# A helical minibinder against acylphosphatase

The target is an acylphosphatase from the PVC group.

Target sequence: MKGHSKQHIRCIFHGRVQGVGFRYTTLHVAGRYDVAGHVRNMPDGTVELVAEGAPGEIEKFIAEVEKRMERYISHKTVERSNQIAGLEGFDIAF

Starting binder sequence: QNEKEERKKQLKRAEQNLRNSKKIQKKLRKRLKRVKKSGENSEEYEKIQQDLIQLAKLQAEIEQRIQRLRAAL

Folding the sequences together gives this model.
């Protein structure tokens, strides 16, 4: 990871995104990319995805998640930050 | 050589993903046991059962990926 700029991203996915395997699909996809973070069902019916890593890795990761879950996603909102929390590994949060 | 190093990184990540999924599975099984004993929330019981089914399917996919990565090394 030396010499690479890291980014922190928070996505909120909207639609019929809970109860359809979204979190577990995201966990599987995260194992293909060098990203850290978590995915969580939110009380309002949305899914929160937080990821840290190189911007290119994050973009590929999110694109694959969106492709696999596209029939359930109506839209997403994205918040990017240079403030790195130092997340390690990728997990499902409850 | 760079391809081999990349495959080793991918293998390490996939193995970590499988370990994480096993930790999640243990947590879900404990929650299922508690919900079953209480008897109060059949909706939660069914949701946890579906989560466990989806997790098992994804674990099988992760295991297949690990086998393919190991065979390529």
């Amino acid at each position: 990871m030396k010499g690479h700029s890291k980014q922190h991203i928070r996505c909120i996915f909207h639609g019929r995104v809970q109860g359809v395997g979204f979190r577990y699909t995201t966990l599987h996809v995260a194992g293909r990319y060098d990203v850290a973070g978590h995915v969580r069902n939110m009380p309002d019916g949305t899914v929160e995805l937080v990821a840290e890593g190189a911007p290119g890795e994050i973009e590929k990761f999110i694109a694959e998640v969106e492709k696999r879950m596209e029939r359930y996603i109506s839209h997403k909102t994205v918040e990017r930050s240079n403030q790195i929390a130092g997340l390690e590994g990728f997990d499902i949060a409850f | 050589q760079n391809e081999k190093e990349e495959r080793k990184k991918q293998l390490k990540r996939a193995e970590q993903n499988l370990r994480n999924s096993k930790k999640i599975q243990k947590k879900l099984r404990k929650r299922l046991k508690r919900v079953k004993k209480s008897g109060e929330n059949s909706e939660e019981y069914e949701k946890i059962q579906q989560d466990l089914i989806q997790l098992a399917k994804l674990q099988a996919e992760i295991e297949q990926r690990i086998q393919r990565l190991r065979a390529a090394l």

All structures and binding outcomes described here come from computation, and none has been measured.

## Along the binder's helices

The first variant, Lys9Arg in helix 1 of the binder, performs about the same as the starting design in silico. The mutation keeps the positive charge while replacing an amine with a guanidinium group. Neither sequence can be placed on the target with confidence, so there are no contacts to compare, and the starting design remains the incumbent.

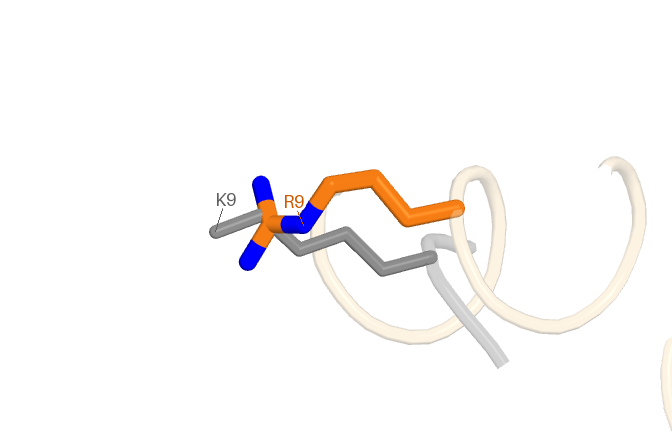
Lys9Arg, with the old side chain in gray and the new in orange; target residues are blue in the close-ups, but none is near enough to appear here. Here and below, any dashes link polar atoms that lie close in one sampled model; the discussion ignores those that don't recur across predictions.

Glu46Gln, in helix 2, leaves predicted affinity essentially unchanged. Removing a negative charge while keeping the side chain's shape does not settle the binder into a reliable position, and the mutation is dropped.

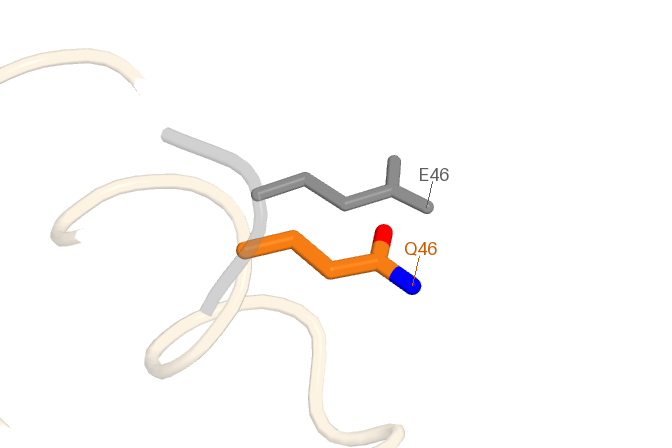
Glu46Gln, with no target residue close enough to draw.

With Asn20Lys in helix 1, the binder is about as likely to bind as before, by the model. A longer, positive side chain replaces a neutral amide, but the docking remains uncertain and the incumbent stays.

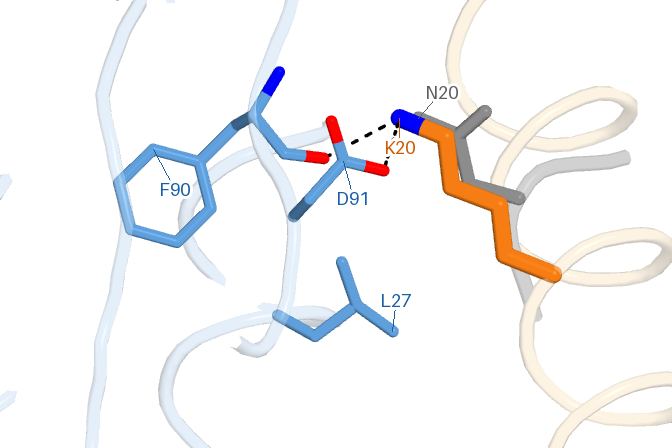
Asn20Lys, shown with target Leu27, Phe90 and Asp91.

Ala14Gly and Asn17Arg, made together in helix 1, give a poorer predicted binder. There is no dependable complex to explain the result. Glycine tends to destabilize helices and arginine adds bulk and charge, so either could be responsible. Neither is kept.

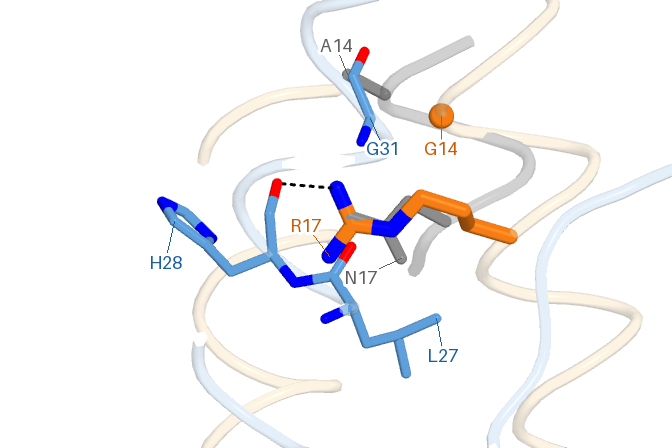
Ala14Gly and Asn17Arg, shown with target Leu27, His28 and Gly31.

The variant pairing Gln59Asn with Gln67Ala, both in helix 2, outperforms the starting design in silico and becomes the incumbent. The binder now has a defined position on the target, yet neither new residue makes a persistent contact with it. The benefit may be indirect, perhaps through the way the helices sit together, and it cannot be assigned to either mutation alone.

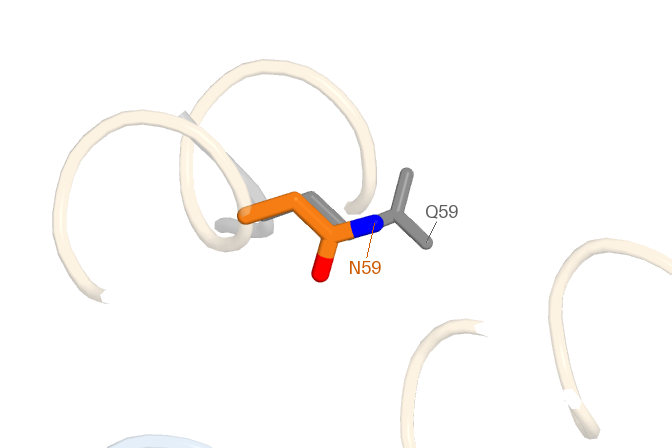
Gln59Asn, with no target residue near enough to be shown.

## Helix 2 and the target surface around Tyr24 and His28

Combining Leu28Val in helix 1 with Asp51Met in helix 2 makes predicted affinity much lower. In the incumbent, binder Leu28 grazes target Tyr24, while binder Asp51 lies against that tyrosine, hydrogen-bonds to it and forms a salt bridge with target Arg23. The variant has no reliable placement. Valine shortens one side chain and methionine removes the other's charge, but their effects cannot be separated here. Both are discarded.

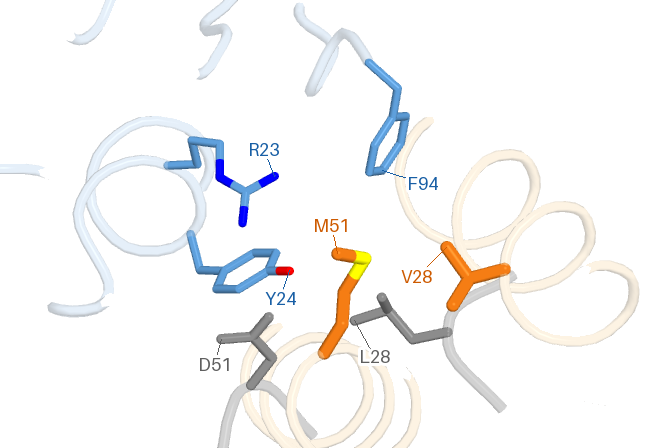
Leu28Val and Asp51Met, shown with target Arg23, Tyr24 and Phe94.

A variant with Tyr45His and Gln50Arg in helix 2 is expected to bind about as well as the incumbent. Neither position holds a lasting contact with the target before or after the change. A salt bridge appears elsewhere, between binder Glu61 and target Arg68, but there is no overall gain and the pair is not carried forward.

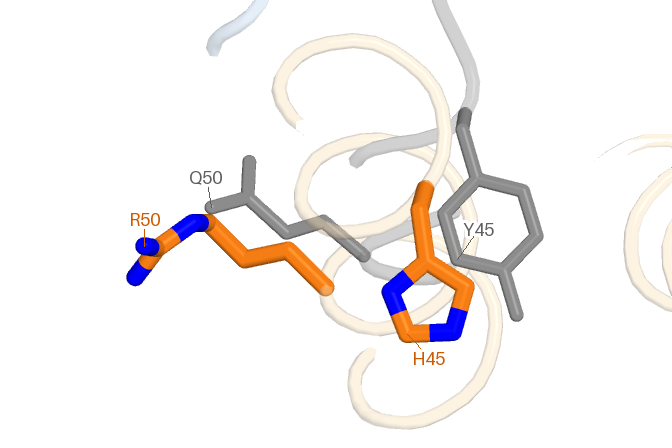
Tyr45His and Gln50Arg, with no target residue within drawing range.

Ile62Asp, further along helix 2, yields a far better predicted binder and is adopted. The isoleucine only brushes target His28, whereas the aspartate forms a hydrogen bond with it. A carboxylate plausibly suits this spot because the imidazole offers a hydrogen-bond donor and the surrounding target surface carries arginines.

The effects extend to helix 1. Binder Arg13 gains a salt bridge with target Asp34 and a hydrogen bond to the backbone of target Tyr33, and binder Asn17 comes to rest against target Leu27. Meanwhile, the salt bridge between binder Asp51 and target Arg23 is lost. The improvement may therefore reflect better seating of both helices as well as the new bond.

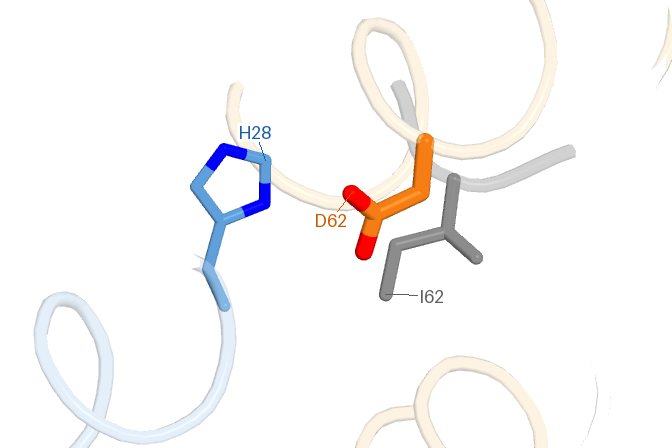
Ile62Asp, shown with target His28.

## The charged surface at target Arg32, Asp34 and Arg68

Glu61Arg, in helix 2, underperforms the new incumbent by a wide margin in silico. Binder Glu61 sits against target His28, hydrogen-bonds to it and pairs with target Arg68 in a salt bridge. With arginine in its place, the model finds no convincing complex. The likely reason is that reversing the charge turns attraction to target Arg68 into repulsion. The glutamate stays.

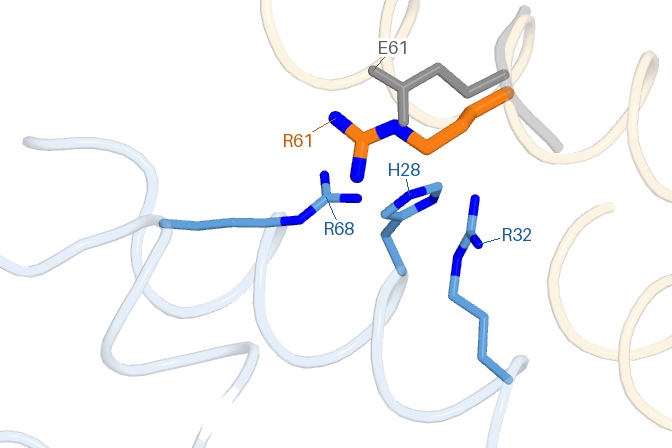
Glu61Arg, laid onto the earlier design's pose, with target His28, Arg32 and Arg68.

One helical turn further on, Arg65Ala makes the binder much less likely to bind, by the model. Binder Arg65 leans against target Arg32, bringing like charges together, so removing it might seem helpful. The alanine variant, however, loses its defined position on the target and is rejected. Contact from the long side chain may be worth more than the repulsion costs.

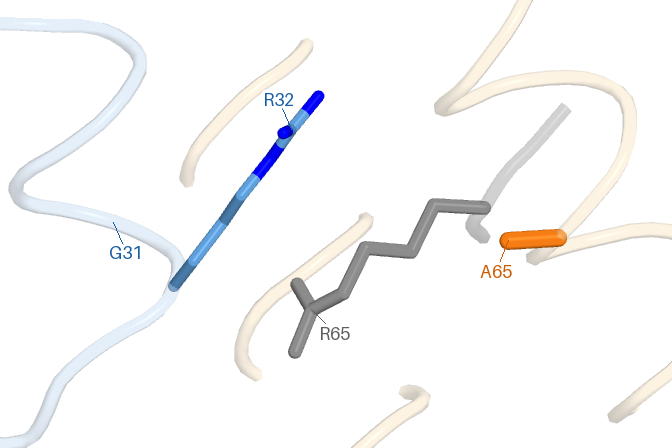
Arg65Ala, shown with target Gly31 and Arg32.

Predicted affinity is far lower with Arg13Asn in helix 1. Binder Arg13 stretches across target Gly31, Tyr33 and Asp34, where a helix gives way to a loop, hydrogen-bonding to the Tyr33 backbone and forming a salt bridge with Asp34. Asparagine only skims the same residues. It appears to lack the reach for this site, and it has no charge to offer the aspartate. Arginine is retained.

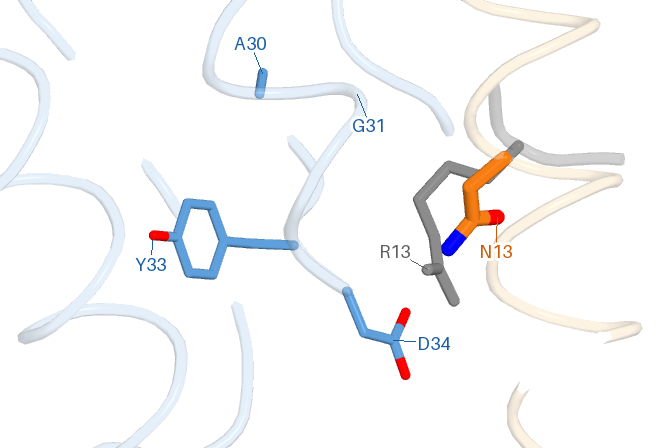
Arg13Asn, shown with target Ala30, Gly31, Tyr33 and Asp34.

Gln10Tyr in helix 1 together with Arg65Tyr in helix 2 roughly matches the incumbent in silico. Binder Gln10 has no regular partner on the target, whereas Tyr10 lies against target Arg32, Tyr33 and Asp34 and hydrogen-bonds to target Glu57. Binder Tyr65 preserves the contact with target Arg32 without the like charge.

Nearby, binder Lys9 gains a salt bridge with target Asp34, binder Arg13 a hydrogen bond to the backbone of target Val35, and the backbone of binder Glu61 a hydrogen bond to target Arg32. Further along helix 1, however, binder Asn20 loses its hydrogen bond to the backbone of target Phe90, and binder Ile24 and Leu28 lose their packing with target Ile92 and Tyr24, respectively. Gains at one end of the interface seem to be offset at the other, and the incumbent is unchanged.

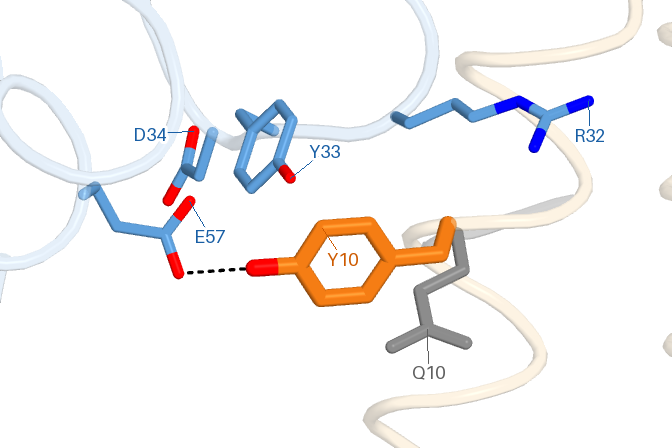
Gln10Tyr, shown with target Arg32, Tyr33, Asp34 and Glu57.

## The face of the target helix from Tyr24 to Gly31

The Asp51Phe variant is expected to be a much weaker binder. Binder Asp51 rests against target Tyr24 and hydrogen-bonds to it. Phenylalanine gives up that bond and spreads over target Val20, Gly21 and Tyr24, and the binder shifts. Binder Gln50 gains a hydrogen bond to target Arg71 and binder Leu58 meets target Arg68, but binder Arg13 loses its packing with target Tyr33 and Asp34 and its bond to the Tyr33 backbone. The large ring may be accommodated at the expense of that distant anchor. It is not kept.

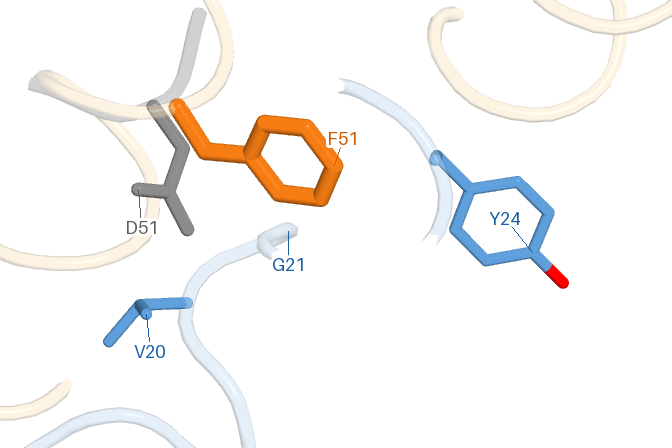
Asp51Phe, with the old binder laid onto the new pose, beside target Val20, Gly21 and Tyr24.

Glu61Lys produces a far poorer predicted binder and is set aside. The glutamate's hydrogen bond to target His28 and salt bridge with target Arg68 give way to an uncertain docking. Lysine and arginine thus behave alike here, which supports the inference that a positive charge is a poor substitute for the acid.

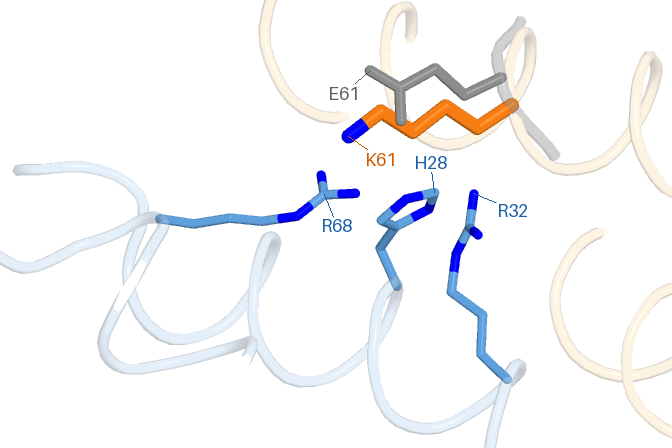
Glu61Lys, laid onto the earlier design's pose, with target His28, Arg32 and Arg68.

With Leu58Lys in helix 2, binding is much less likely, by the model. Binder Leu58 nestles against the rings of target Tyr24 and His28, in the middle of the interface, and the lysine variant cannot be positioned reliably. Lysine probably pays to bury its charge, near target Arg68 at that, and it lacks leucine's branched nonpolar shape. The incumbent stands.

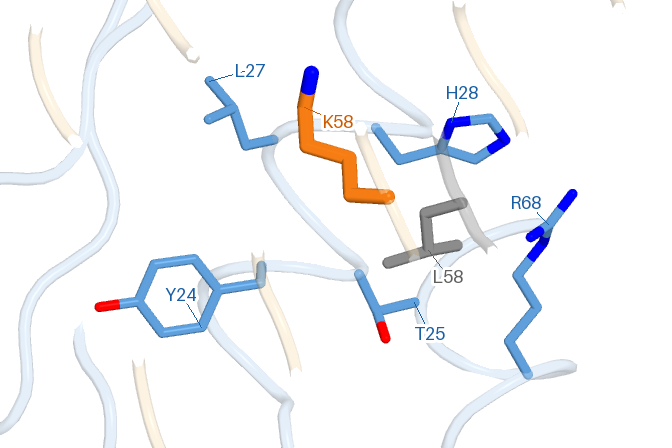
Leu58Lys, shown with target Tyr24, Thr25, Leu27, His28 and Arg68.

Leu28Ala, in helix 1, underperforms in silico. Binder Leu28 lies against target Tyr24 in the incumbent, while alanine keeps no consistent contact with the target. A methyl group is presumably too short to reach the ring, and the leucine stays.

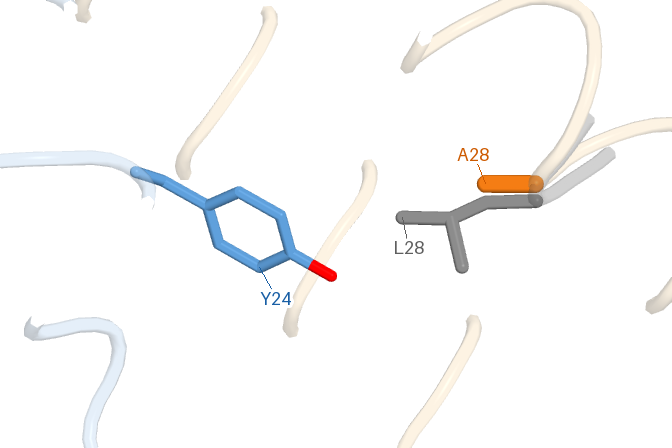
Leu28Ala, shown with target Tyr24.

For Leu58Val, predicted affinity is lower than the incumbent's. Valine still touches target Tyr24 and His28, and binder Asp51 regains its salt bridge with target Arg23. However, binder Ile24 loses its packing with target Tyr24, and binder Gln54 its hydrogen bond to target Thr25. The penalty is milder than with lysine, suggesting that nonpolar character meets part of the need at position 58 and that leucine's length and shape supply more. Valine is not adopted.

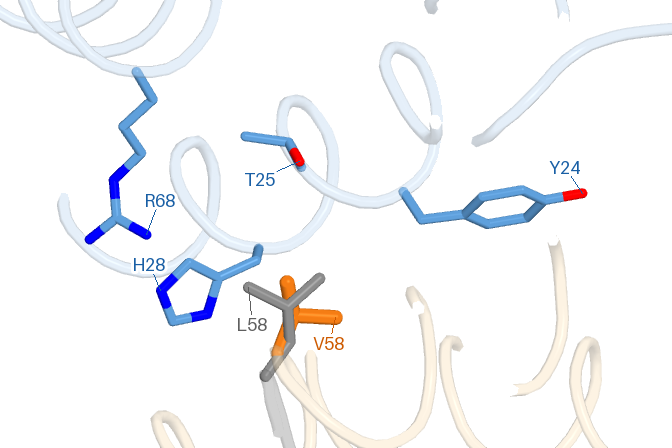
Leu58Val, shown with target Tyr24, Thr25, His28 and Arg68.

Ala14Ser, in helix 1, is expected to make a weaker binder. Binder Ala14 has only a glancing contact with target Gly31, and serine adds a hydrogen bond to that residue's backbone, so the contacts alone do not explain the decline. Serine favors helices less than alanine does, as does the glycine tried earlier alongside Asn17Arg, and this may outweigh the new bond. Alanine remains.

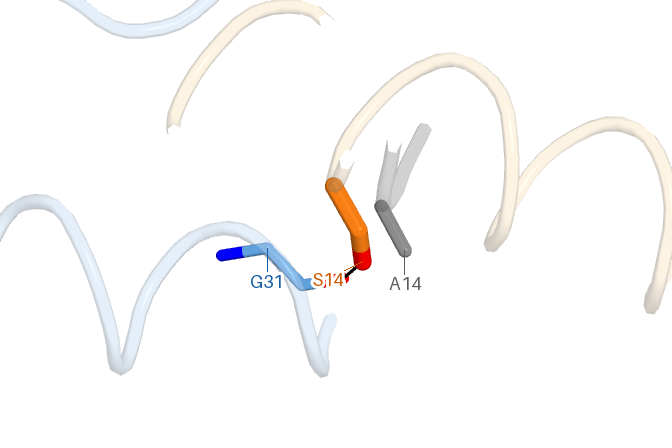
Ala14Ser, shown with target Gly31.

Asp51Ile greatly outperforms the incumbent in silico and replaces it. Isoleucine gives up the aspartate's hydrogen bond to target Tyr24 but stays against that residue, offering it a nonpolar surface, and the binder shifts. Binder Arg13 gains contact with target Arg32, binder Ser21 hydrogen-bonds to target His28, and binder Asn17 bonds to the backbone of the same histidine. In exchange, Asn17 loses both its packing with target Leu27 and its bond to that residue's backbone, and Arg13 loses its salt bridge with target Asp34.

Hydrophobicity alone cannot account for this result, since phenylalanine here gives a far poorer predicted binder, as does methionine when combined with Leu28Val in an earlier incumbent. A reasonable inference is that compact, branched isoleucine fits target Tyr24 while letting binder Arg13 keep the hold on target Tyr33 that it loses in the phenylalanine variant.

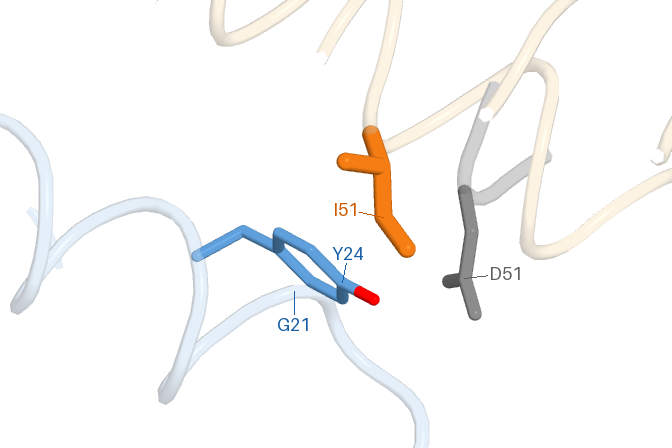
Asp51Ile, shown with target Gly21 and Tyr24.

## The interface as a whole

The best design carries Asp51Ile, Gln59Asn, Ile62Asp and Gln67Ala. It is a far better predicted binder than the starting design, and its interface is modelled with confidence.

Final binder sequence: QNEKEERKKQLKRAEQNLRNSKKIQKKLRKRLKRVKKSGENSEEYEKIQQILIQLAKLNAEDEQRIARLRAAL

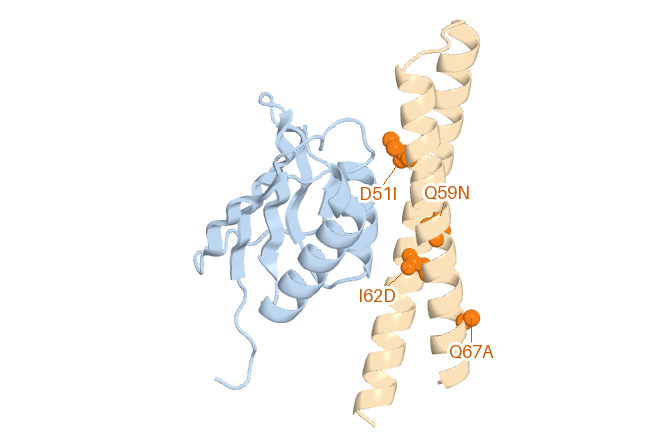
The final complex, with the target in pale blue, the binder in pale orange and the side chains that differ from the start as orange spheres.

Around target Tyr24 and His28, the predictions favor aliphatic side chains of well-matched size. Binder Ile24, Leu28 and Ile51 gather on the tyrosine, while binder Leu55 and Leu58 meet the histidine, with Leu58 also reaching target Thr25 and Arg68. Beside this patch, binder Gln50 and Gln54 hydrogen-bond to the backbone of target Val20, although no variant tests those bonds directly.

Toward the target's arginines, the predictions favor acids. Binder Glu61 forms salt bridges with target Arg32 and Arg68 despite the nearby target Glu64, and binder Asp62 links to target His28 and Arg32. On helix 1 they favor a long arginine at position 13, spanning target Gly31 to Asp34 and bonding to the Tyr33 backbone. Its salt bridge appears dispensable, since the best design lacks it. Alanine is preferred at binder position 14, and the small polar Asn17 and Ser21 supply hydrogen bonds to target His28.

The changes to avoid in the binder, by the model, are a positive charge at 58 or 61, shorter side chains at 13, 28 or 58, serine at 14 and phenylalanine at 51. Alanine at 65 is also strongly disfavored where it is tried, although Arg65 is not among the final contacts. Overall, the predictions favor side chains that keep both ends of the interface engaged, with close nonpolar packing at target Tyr24 and complementary polar groups from target His28 to Asp34.